The site in question, on an HD domain-containing protein from Traorella, poses a familiar chemical problem: greasy side chains sit among charged and polar groups, so a binder has to bury the first without stranding the others away from water. The binder here is an antibody Fv. Nothing has been measured, and all structures and effects on binding are a model's predictions.

Target sequence: MKRLERVKSDIFKLYDTIENDFNRQLCRNHHLNVYHEIEKLTDNECLHIAALLHDIGTYLGFRGKHALTSAKFAKEFLEKYHCFNDEELKLIYDVIALHSNKDKVDFYEAELLKQADMNAHHLEDLW

Starting Fv: VH: EVQLVESGGGLVRPGRSLRLSCTVSGFTSDIFQLSWVRQAPGKGLEWISFIISFMKFETKEYAASVKGRFTISRDDSKNIAYLQMNSLKTEDTAVYYCTRLGNYYSGKKMTYSMDVWGQGTTVTVSS VL: DIQMTQSPSSLSASVGDRVTITCRTSQDIEDDLAWYQQKPGKAPKLLIFDASRLHTGVPSRFSGSGSGTVFTLTISSLQPEDFAAYYCQQQFDIIYTFGQGTRLEIK

Backbone model:
């Protein structure tokens, strides 16, 4: 099984531990929406993985500094696979940690995740 | 229903070590979220550590007062959490509670609160 | 760390009184505040979460309000079983913190 598919399967099992049906669907839908938007912007697998993990801190109950908490959890989550090198882990950490800084311009890959996240929120706001 | 039982408290000399256990029963979630909170005699509550564990993945945090000396862990095959307390000081004298982070839907967000507490185990550090 | 300051630190009141306890935070925590009750020799018990929502089984005489940096716990008509210590707690930051506590005593 490709590492992206393993990560996707496992992280959605984590999201499915959310007991409240409405919140579970919000969590799943937001991460899928960002994933689909980032696929339109890049073929970089690390950014696809980052999209699936980017907001996990909020759904684990750490809403303050959720970007940094999500980055910490994402790095720790991915380290257990033993198939990501240090450069990949750093990229995923950095893009997640920066994704909520919408009023600043950061490095190219961080801007891609910010754009995907904004695009997903615009879609979600139409409801 | 979820129940928590702490054990392992006792009298110990400064500089020594002690390991506390928290046995969790009635737990049905694939995610394990647990904190340790202590209360010195006549004092208030102090959060000291948490563990969040899912499959092979975990994340941990510590209060500054215990970081570097205490280690939280989980037995993968059991619903048991541990608090390894090294280099104990007289100011570590307290009742130690384990507590679960329960999740609640508030109508607009997911919230986690310490909704289940054990009865506590007493640690006395005395020369 | 987010500092939590409760006032008053202790309070004497009579059965039937209306009681208000205040929790102030060192930064904006939105509504990520919980209140706990602790009786002597017992574990704490969750009363209120999200600043204003009663936990299951908590009597309706308890209420919470506030957002941002100032929060209150109110007991509208004090009962004998309400004499206890009360703690606020934030879950906004990854490092949780409690207020120092308020001890409510019978007058």
């Amino acid at each position: 099984m490709k590492r992206l598919e393993r990560v996707k399967s496992d992280i959605f099992k984590l999201y499915d531990t959310i007991e409240n049906d409405f919140n579970r669907q919000l969590c799943r839908n937001h991460h899928l929406n960002v994933y689909h938007e980032i696929e339109k912007l890049t073929d970089n697998e690390c950014l696809h993985i980052a999209a699936l993990l980017h907001d996990i801190g909020t759904y684990l109950g750490f809403r303050g500094k959720h970007a940094l908490t999500s980055a910490k959890f994402a790095k720790e989550f991915l380290e257990k696979y033993h198939c990501f090198n240090d450069e990949e882990l750093k990229l995923i950490y950095d893009v997640i940690a920066l994704h909520s800084n919408k009023d600043k311009v950061d490095f190219y890959e961080a801007e891609l995740l910010k754009q995907a996240d904004m695009n997903a929120h615009h879609l979600e706001d139409l409801w | 229903e979820v129940q928590l039982v702490e054990s392992g408290g006792g009298l110990v000399r400064p500089g020594r070590s002690l390991r506390l256990s928290c046995t969790v029963s009635g737990f049905t979630s694939d995610i394990f979220q647990l904190s340790w909170v202590r209360q010195a005699p006549g004092k208030g509550l102090e959060w000291i550590s948490f563990i969040i564990s899912f499959m092979k993945f975990e994340t941990k945090e510590y209060a500054a007062s215990v970081k570097g000396r205490f280690t939280i862990s989980r037995d993968d095959s059991k619903n048991i959490a541990y608090l390894q307390m090294n280099s104990l000081k007289t100011e570590d004298t307290a009742v130690y509670y384990c507590t679960r982070l329960g999740n609640y839907y508030s109508g607009k967000k997911m919230t986690y609160s310490m909704d289940v507490w054990g009865q506590g185990t007493t640690v006395t550090v005395s020369s | 760390d987010i500092q939590m300051t409760q006032s008053p630190s202790s309070l004497s009141a009579s059965v039937g009184d209306r009681v208000t306890i205040t929790c102030r935070t060192s930064q904006d925590i939105e509504d990520d505040l919980a209140w706990y009750q602790q009786k002597p020799g017992k574990a704490p018990k969750l009363l209120i979460f999200d600043a204003s929502r009663l936990h299951t089984g908590v009597p309706s005489r308890f209420s919470g309000s506030g957002s941002g940096t100032v929060f209150t716990l109110t007991i509208s008509s004090l009962q004998p079983e309400d004499f206890a210590a009360y703690y606020c707690q934030q879950q906004f930051d990854i490092i949780y913190t409690f207020g120092q506590g308020t001890r409510l005593e019978i007058k």

Numbering runs sequentially along each chain rather than following an antibody scheme. Each round makes substitutions in the best design so far, called the reference.

## Round 1: heavy F54N

Heavy F54N likely makes the Fv a looser binder than the reference. It trades an aromatic ring in CDR-H2 for a small polar amide. Neither the starting design nor the variant can be placed reliably on the target, so no contact explains the decline.

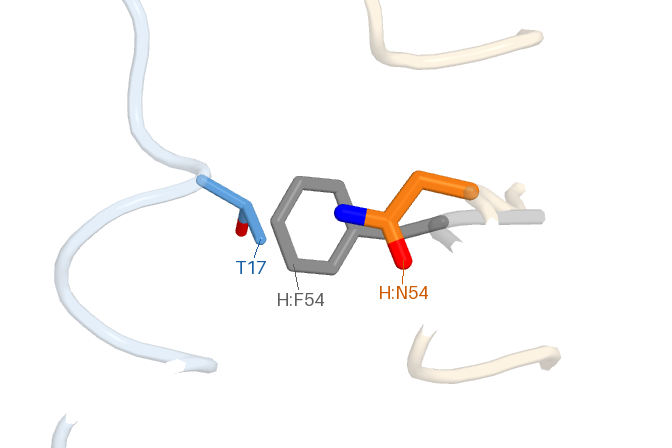
Heavy F54N near target T17, with the old binder laid onto the new pose, the old side chain gray, the new one orange and target residues blue. Only one of the repeated predictions is pictured each time, with dashes for its possible hydrogen bonds; some don't hold up in repeat predictions, and the text doesn't count them.

## Round 2: heavy F57S/light D93E

With heavy F57S/light D93E, the binder is predicted to underperform the reference. CDR-H2 loses a ring, while an acid in CDR-L3 grows by one methylene. The binding geometry is uncertain before and after, and the two effects can't be separated.

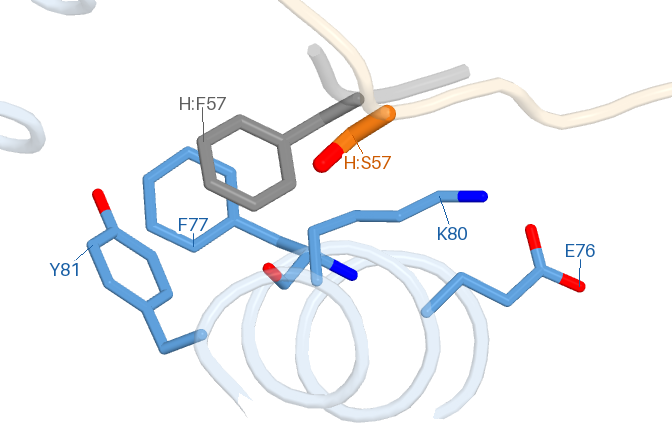
Heavy F57S with target E76, F77, K80 and Y81.

## Round 3: heavy F54G/Y105H

Heavy F54G/Y105H is expected to bind more weakly than the reference. Glycine strips a side chain from CDR-H2, and histidine puts a smaller, more polar ring in CDR-H3. Both reduce nonpolar surface, but there is no dependable pose to show whether that is the cause.

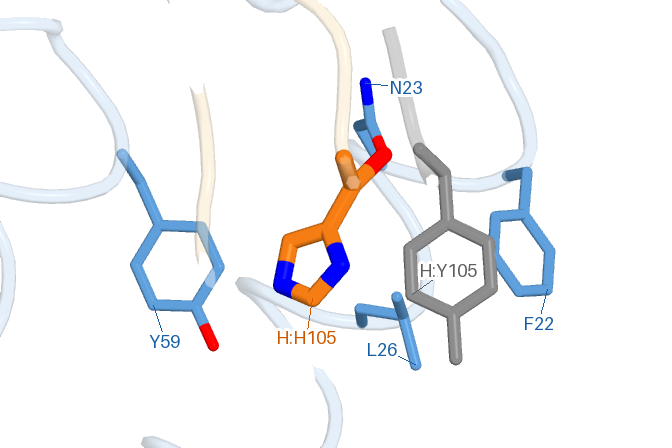
Heavy Y105H with target F22, N23, L26 and Y59, the old binder laid onto the new pose.

## Round 4: heavy F57V/N103T

Heavy F57V/N103T is predicted to leave the Fv less able to bind. Small beta-branched residues replace a ring in CDR-H2 and an amide in CDR-H3. Again there are no trustworthy contacts to interpret, and the starting design remains the reference.

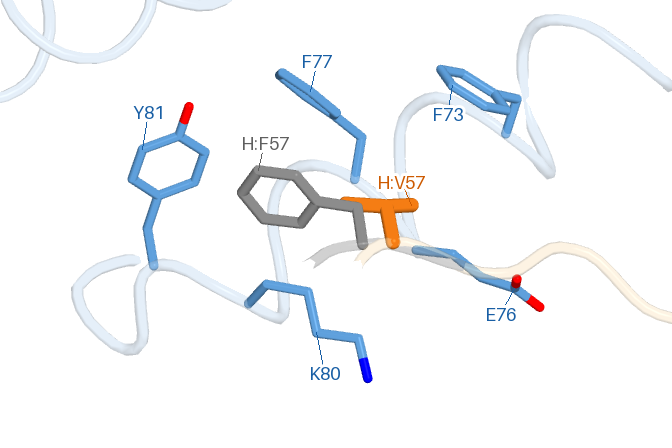
Heavy F57V with target F73, E76, F77, K80 and Y81.

## Round 5: light F92Y

Light F92Y greatly strengthens predicted binding and is carried forward. With one added hydroxyl in CDR-L3, the Fv now has a well-defined pose, in which light Y92 rests against target G64 and the two backbones share a hydrogen bond. Glycine, lacking a side chain, allows such a close approach. That bond doesn't use the hydroxyl, though, so the contacts don't explain why tyrosine does so much better.

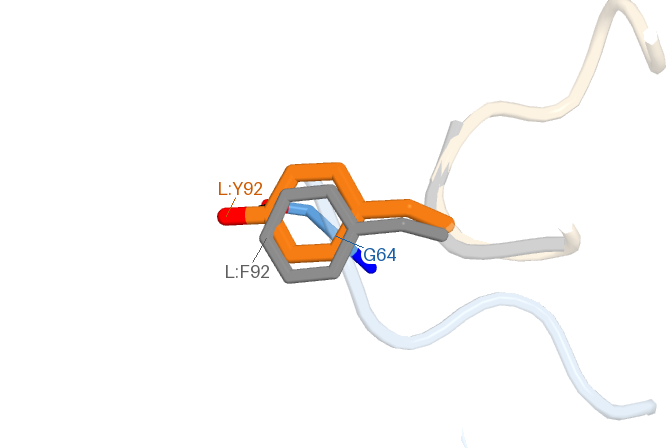
Light F92Y beside target G64.

## Round 6: heavy I31V

For heavy I31V, predicted affinity falls far below the reference. In CDR-H1, the isoleucine lies against target L14 and T17. Valine is only one carbon smaller, yet the model can no longer settle on a pose. This suggests that the position needs isoleucine's reach to meet the helix.

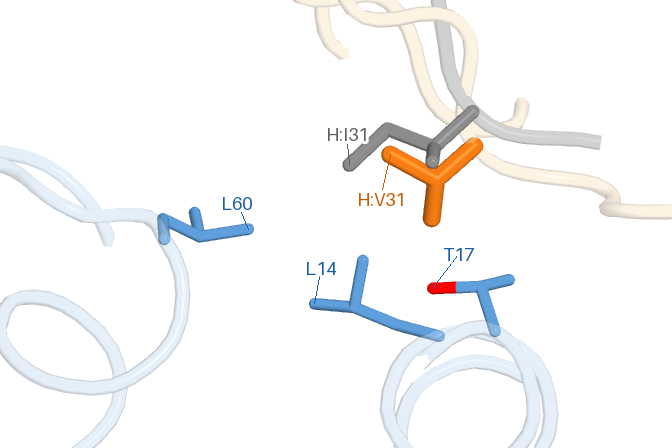
Heavy I31V with target L14, T17 and L60.

## Round 7: heavy F57D/heavy Y112W/light Y92L

Heavy F57D/heavy Y112W/light Y92L likely gives a far looser binder. In the reference, heavy F57 nestles among target L60, F73, E76 and F77. Heavy Y112, in CDR-H3, hydrogen-bonds to the target Y59 backbone and covers target L60 and G61, while light Y92 holds target G64.

The variant has no reliable pose. Aspartate seems a poor match for a greasy patch bordered by glutamate, but the bulkier tryptophan or the missing light-chain ring could also be responsible.

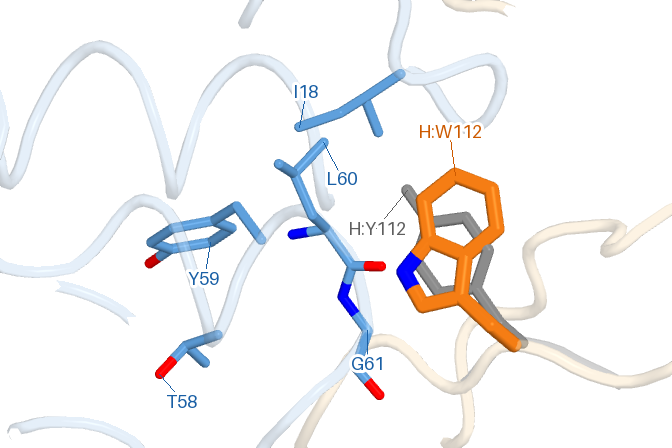
Heavy Y112W with target I18, T58, Y59, L60 and G61, the variant laid onto the earlier design's pose.

## Round 8: heavy Q33R/N103Q/M110L

With heavy Q33R/N103Q/M110L, the binder is predicted to outperform the reference by a wide margin, and all three are kept. Heavy Q33 only grazes target L60, whereas arginine hydrogen-bonds to that backbone and lies against target F62. Heavy N103 skims target I18, E19 and N20, whereas the longer glutamine bonds to the backbone of target T17 and E19. Heavy L110 keeps methionine's packing with target I18 and Y59, but gives up contact with target N23 and a backbone hydrogen bond to target R63.

Elsewhere, heavy M55 meets target K13, and heavy Y105 leaves target F22 and bonds to the backbone of target E19 and N20. Longer donors reaching exposed backbone plausibly help, although no substitution is tested alone.

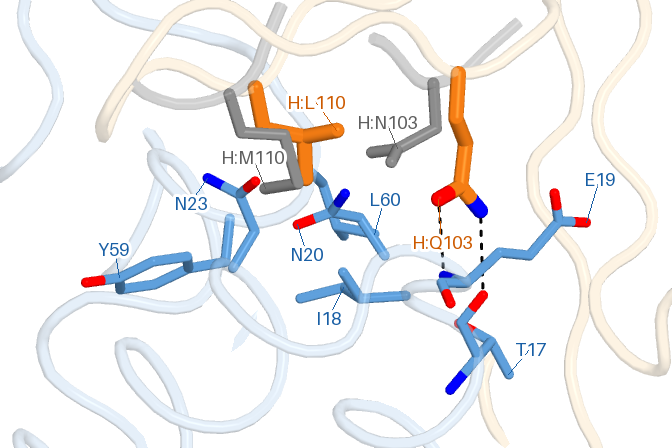
Heavy M110L/N103Q with target T17, I18, E19, N20, N23, Y59 and L60.

## Round 9: heavy R33N/Y112K

Heavy R33N/Y112K is expected to bind far more weakly than the reference. Heavy R33 engages the target L60 backbone and F62 ring, and heavy Y112 covers target L60 and G61. With both replaced, the pose becomes uncertain. Asparagine may be too short to stand in for arginine, and lysine offers no flat face to lay over glycine. Either could account for the loss.

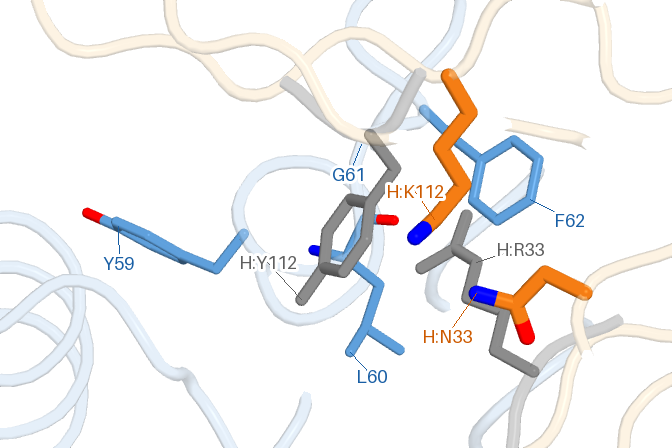
Heavy Y112K/R33N with target Y59, L60, G61 and F62.

## Round 10: heavy L110Y/light E30F

Heavy L110Y/light E30F is predicted to leave the Fv much less able to bind. Tyrosine keeps leucine's contact with target Y59 but touches target N23 instead of I18. Heavy Y105 and K108 lose hydrogen bonds to target N20 and N23, respectively, while heavy K56 picks up target Y81.

The larger ring may unseat CDR-H3. Light position 30, in CDR-L1, only brushes target R63 either way, though removing an acid near that arginine could contribute.

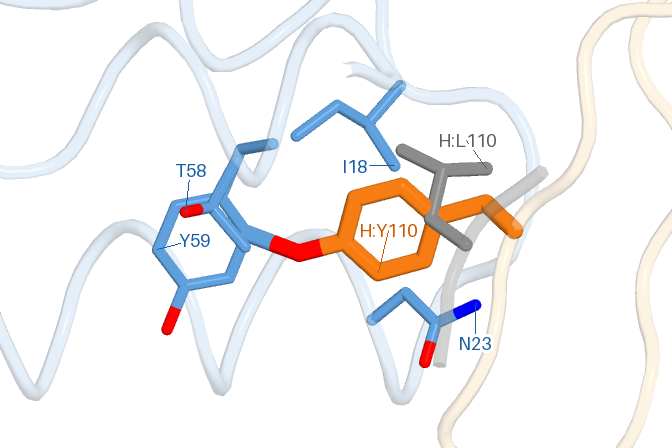
Heavy L110Y with target I18, N23, T58 and Y59.

## Round 11: heavy K56T/light D93E

Heavy K56T/light D93E leaves predicted binding about as it is. Threonine removes a positive charge near target R6 and keeps the contact with target K80. Light D93 hardly reaches target F62, whereas glutamate sits against target G64 and K65 and forms a salt bridge with the latter. Heavy K60 gains a backbone hydrogen bond to target K72, and heavy K108 loses its own to target N23.

Surface salt bridges often barely repay the cost of shedding water, which may apply here. Neither substitution is kept.

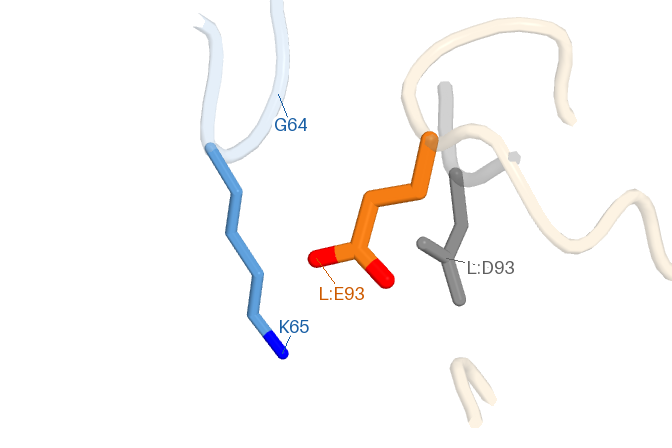
Light D93E with target G64 and K65.

## Round 12: heavy I31T/light E30Q

For heavy I31T/light E30Q, computed affinity declines from the reference. Isoleucine's packing against target T17 dwindles to a glancing touch with threonine, while light position 30 stays at the fringe of target R63. The bond from heavy K108 to target N23 also goes, but round 11 loses it at no net cost. A shortened heavy position 31 fits the valine result, though the lost light-chain acid can't be excluded.

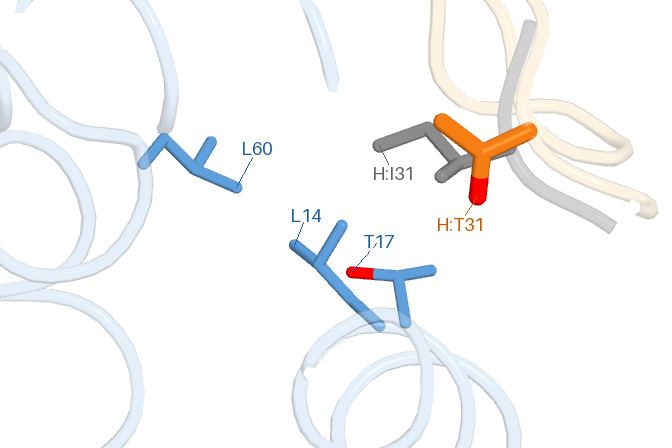
Heavy I31T with target L14, T17 and L60.

## Round 13: heavy K56N

Heavy K56N likely makes the binder neither tighter nor looser, and the reference stands. Asparagine still leans on target K80 and removes the like-charge pairing with target R6. Together with round 11, this suggests that the repulsion costs little, perhaps because water screens it.

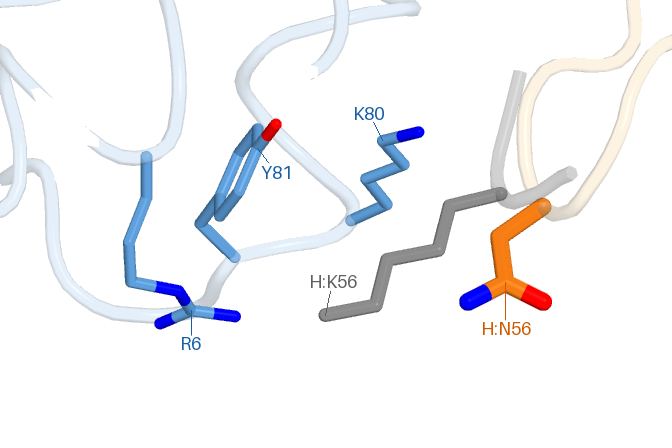
Heavy K56N with target R6, K80 and Y81.

## Round 14: heavy F54W/heavy Q103M/light Y96E

With heavy F54W/heavy Q103M/light Y96E, the binder is predicted to underperform the reference badly. Beforehand, heavy F54 lies along target K13, L14 and T17, heavy Q103 bonds to the backbone of target T17 and E19, and light Y96 meets target F62. Afterward, no clear pose remains. Each substitution is a suspect: tryptophan may crowd the helix, methionine's side chain can't donate hydrogen bonds, and glutamate puts a charge where two rings meet.

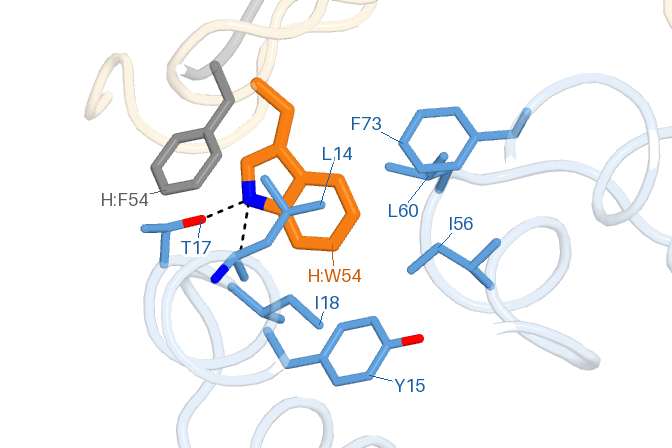
Heavy F54W with target L14, Y15, T17, I18, I56, L60 and F73.

## Round 15: heavy Y104L/light D32L

Heavy Y104L/light D32L is expected to bind more strongly than the reference, and both are kept. Heavy position 104 makes no lasting target contact with either residue. Light D32 scarcely meets target R63, whereas leucine packs against it, plausibly using arginine's nonpolar surface.

Light Y92 gains packing and light D93 a salt bridge with target K65, and heavy Y112 settles against target Y59. Heavy F54 loses its packing with target T17, as does heavy K109 with target R63. The light-chain leucine is the more direct explanation, but heavy L104 could act through loop shape.

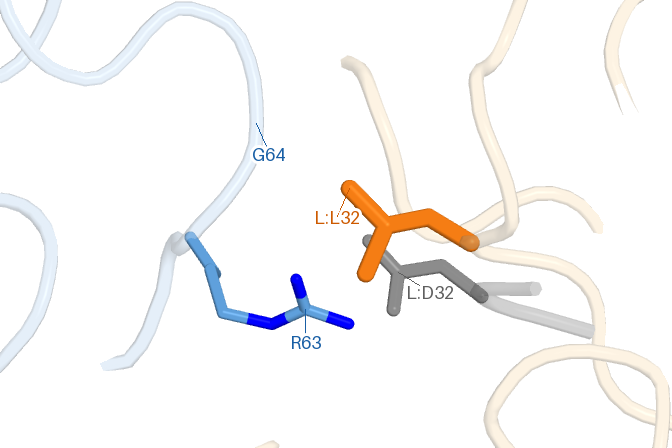
Light D32L with target R63 and G64.

## The resulting design

The best design carries heavy Q33R/N103Q/Y104L/M110L and light D32L/F92Y. It has a confidently modelled interface and is predicted to bind far better than the start.

Final Fv: VH: EVQLVESGGGLVRPGRSLRLSCTVSGFTSDIFRLSWVRQAPGKGLEWISFIISFMKFETKEYAASVKGRFTISRDDSKNIAYLQMNSLKTEDTAVYYCTRLGQLYSGKKLTYSMDVWGQGTTVTVSS VL: DIQMTQSPSSLSASVGDRVTITCRTSQDIEDLLAWYQQKPGKAPKLLIFDASRLHTGVPSRFSGSGSGTVFTLTISSLQPEDFAAYYCQQQYDIIYTFGQGTRLEIK

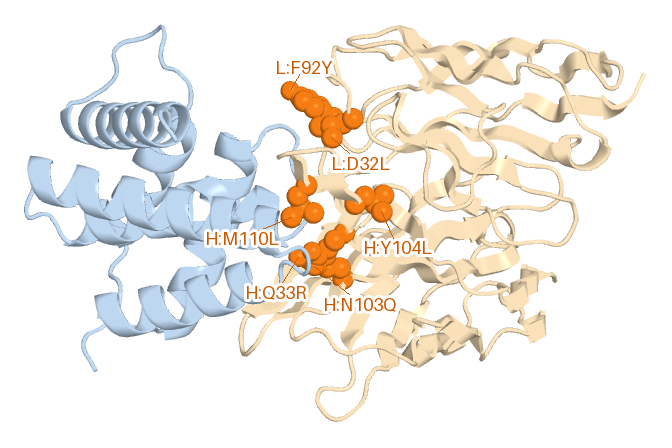
The whole final complex, with the target pale blue, the binder pale orange and side chains that differ from the start as orange spheres.

## What this target wants

The predictions favor well-fitted hydrophobic side chains against the helices: heavy I31 on target T17, heavy F54 on target K13 and L14, heavy F57 on target L60 and F77, and heavy L110 on target I18 and Y59. They also favor long hydrogen-bond donors, heavy R33, Q103 and Y105, that reach the target's backbone.

Along the target loop from G61 to K65, the favored design lays down tyrosines at heavy 112 and light 92 and 96. Light Y92 is the only gain traced to a single substitution. Target R63 gets packing from light L32 alongside salt bridges from light D31 and D50.

The predictions argue against shortening heavy I31 or making heavy F54 small and polar. More tentatively, since these changes come in combinations, avoid removing the ring at heavy 57, replacing those tyrosines or donors, or putting a bulky ring at heavy 110. Heavy 56 tolerates small polar residues, but tidying its charge brings no predicted gain.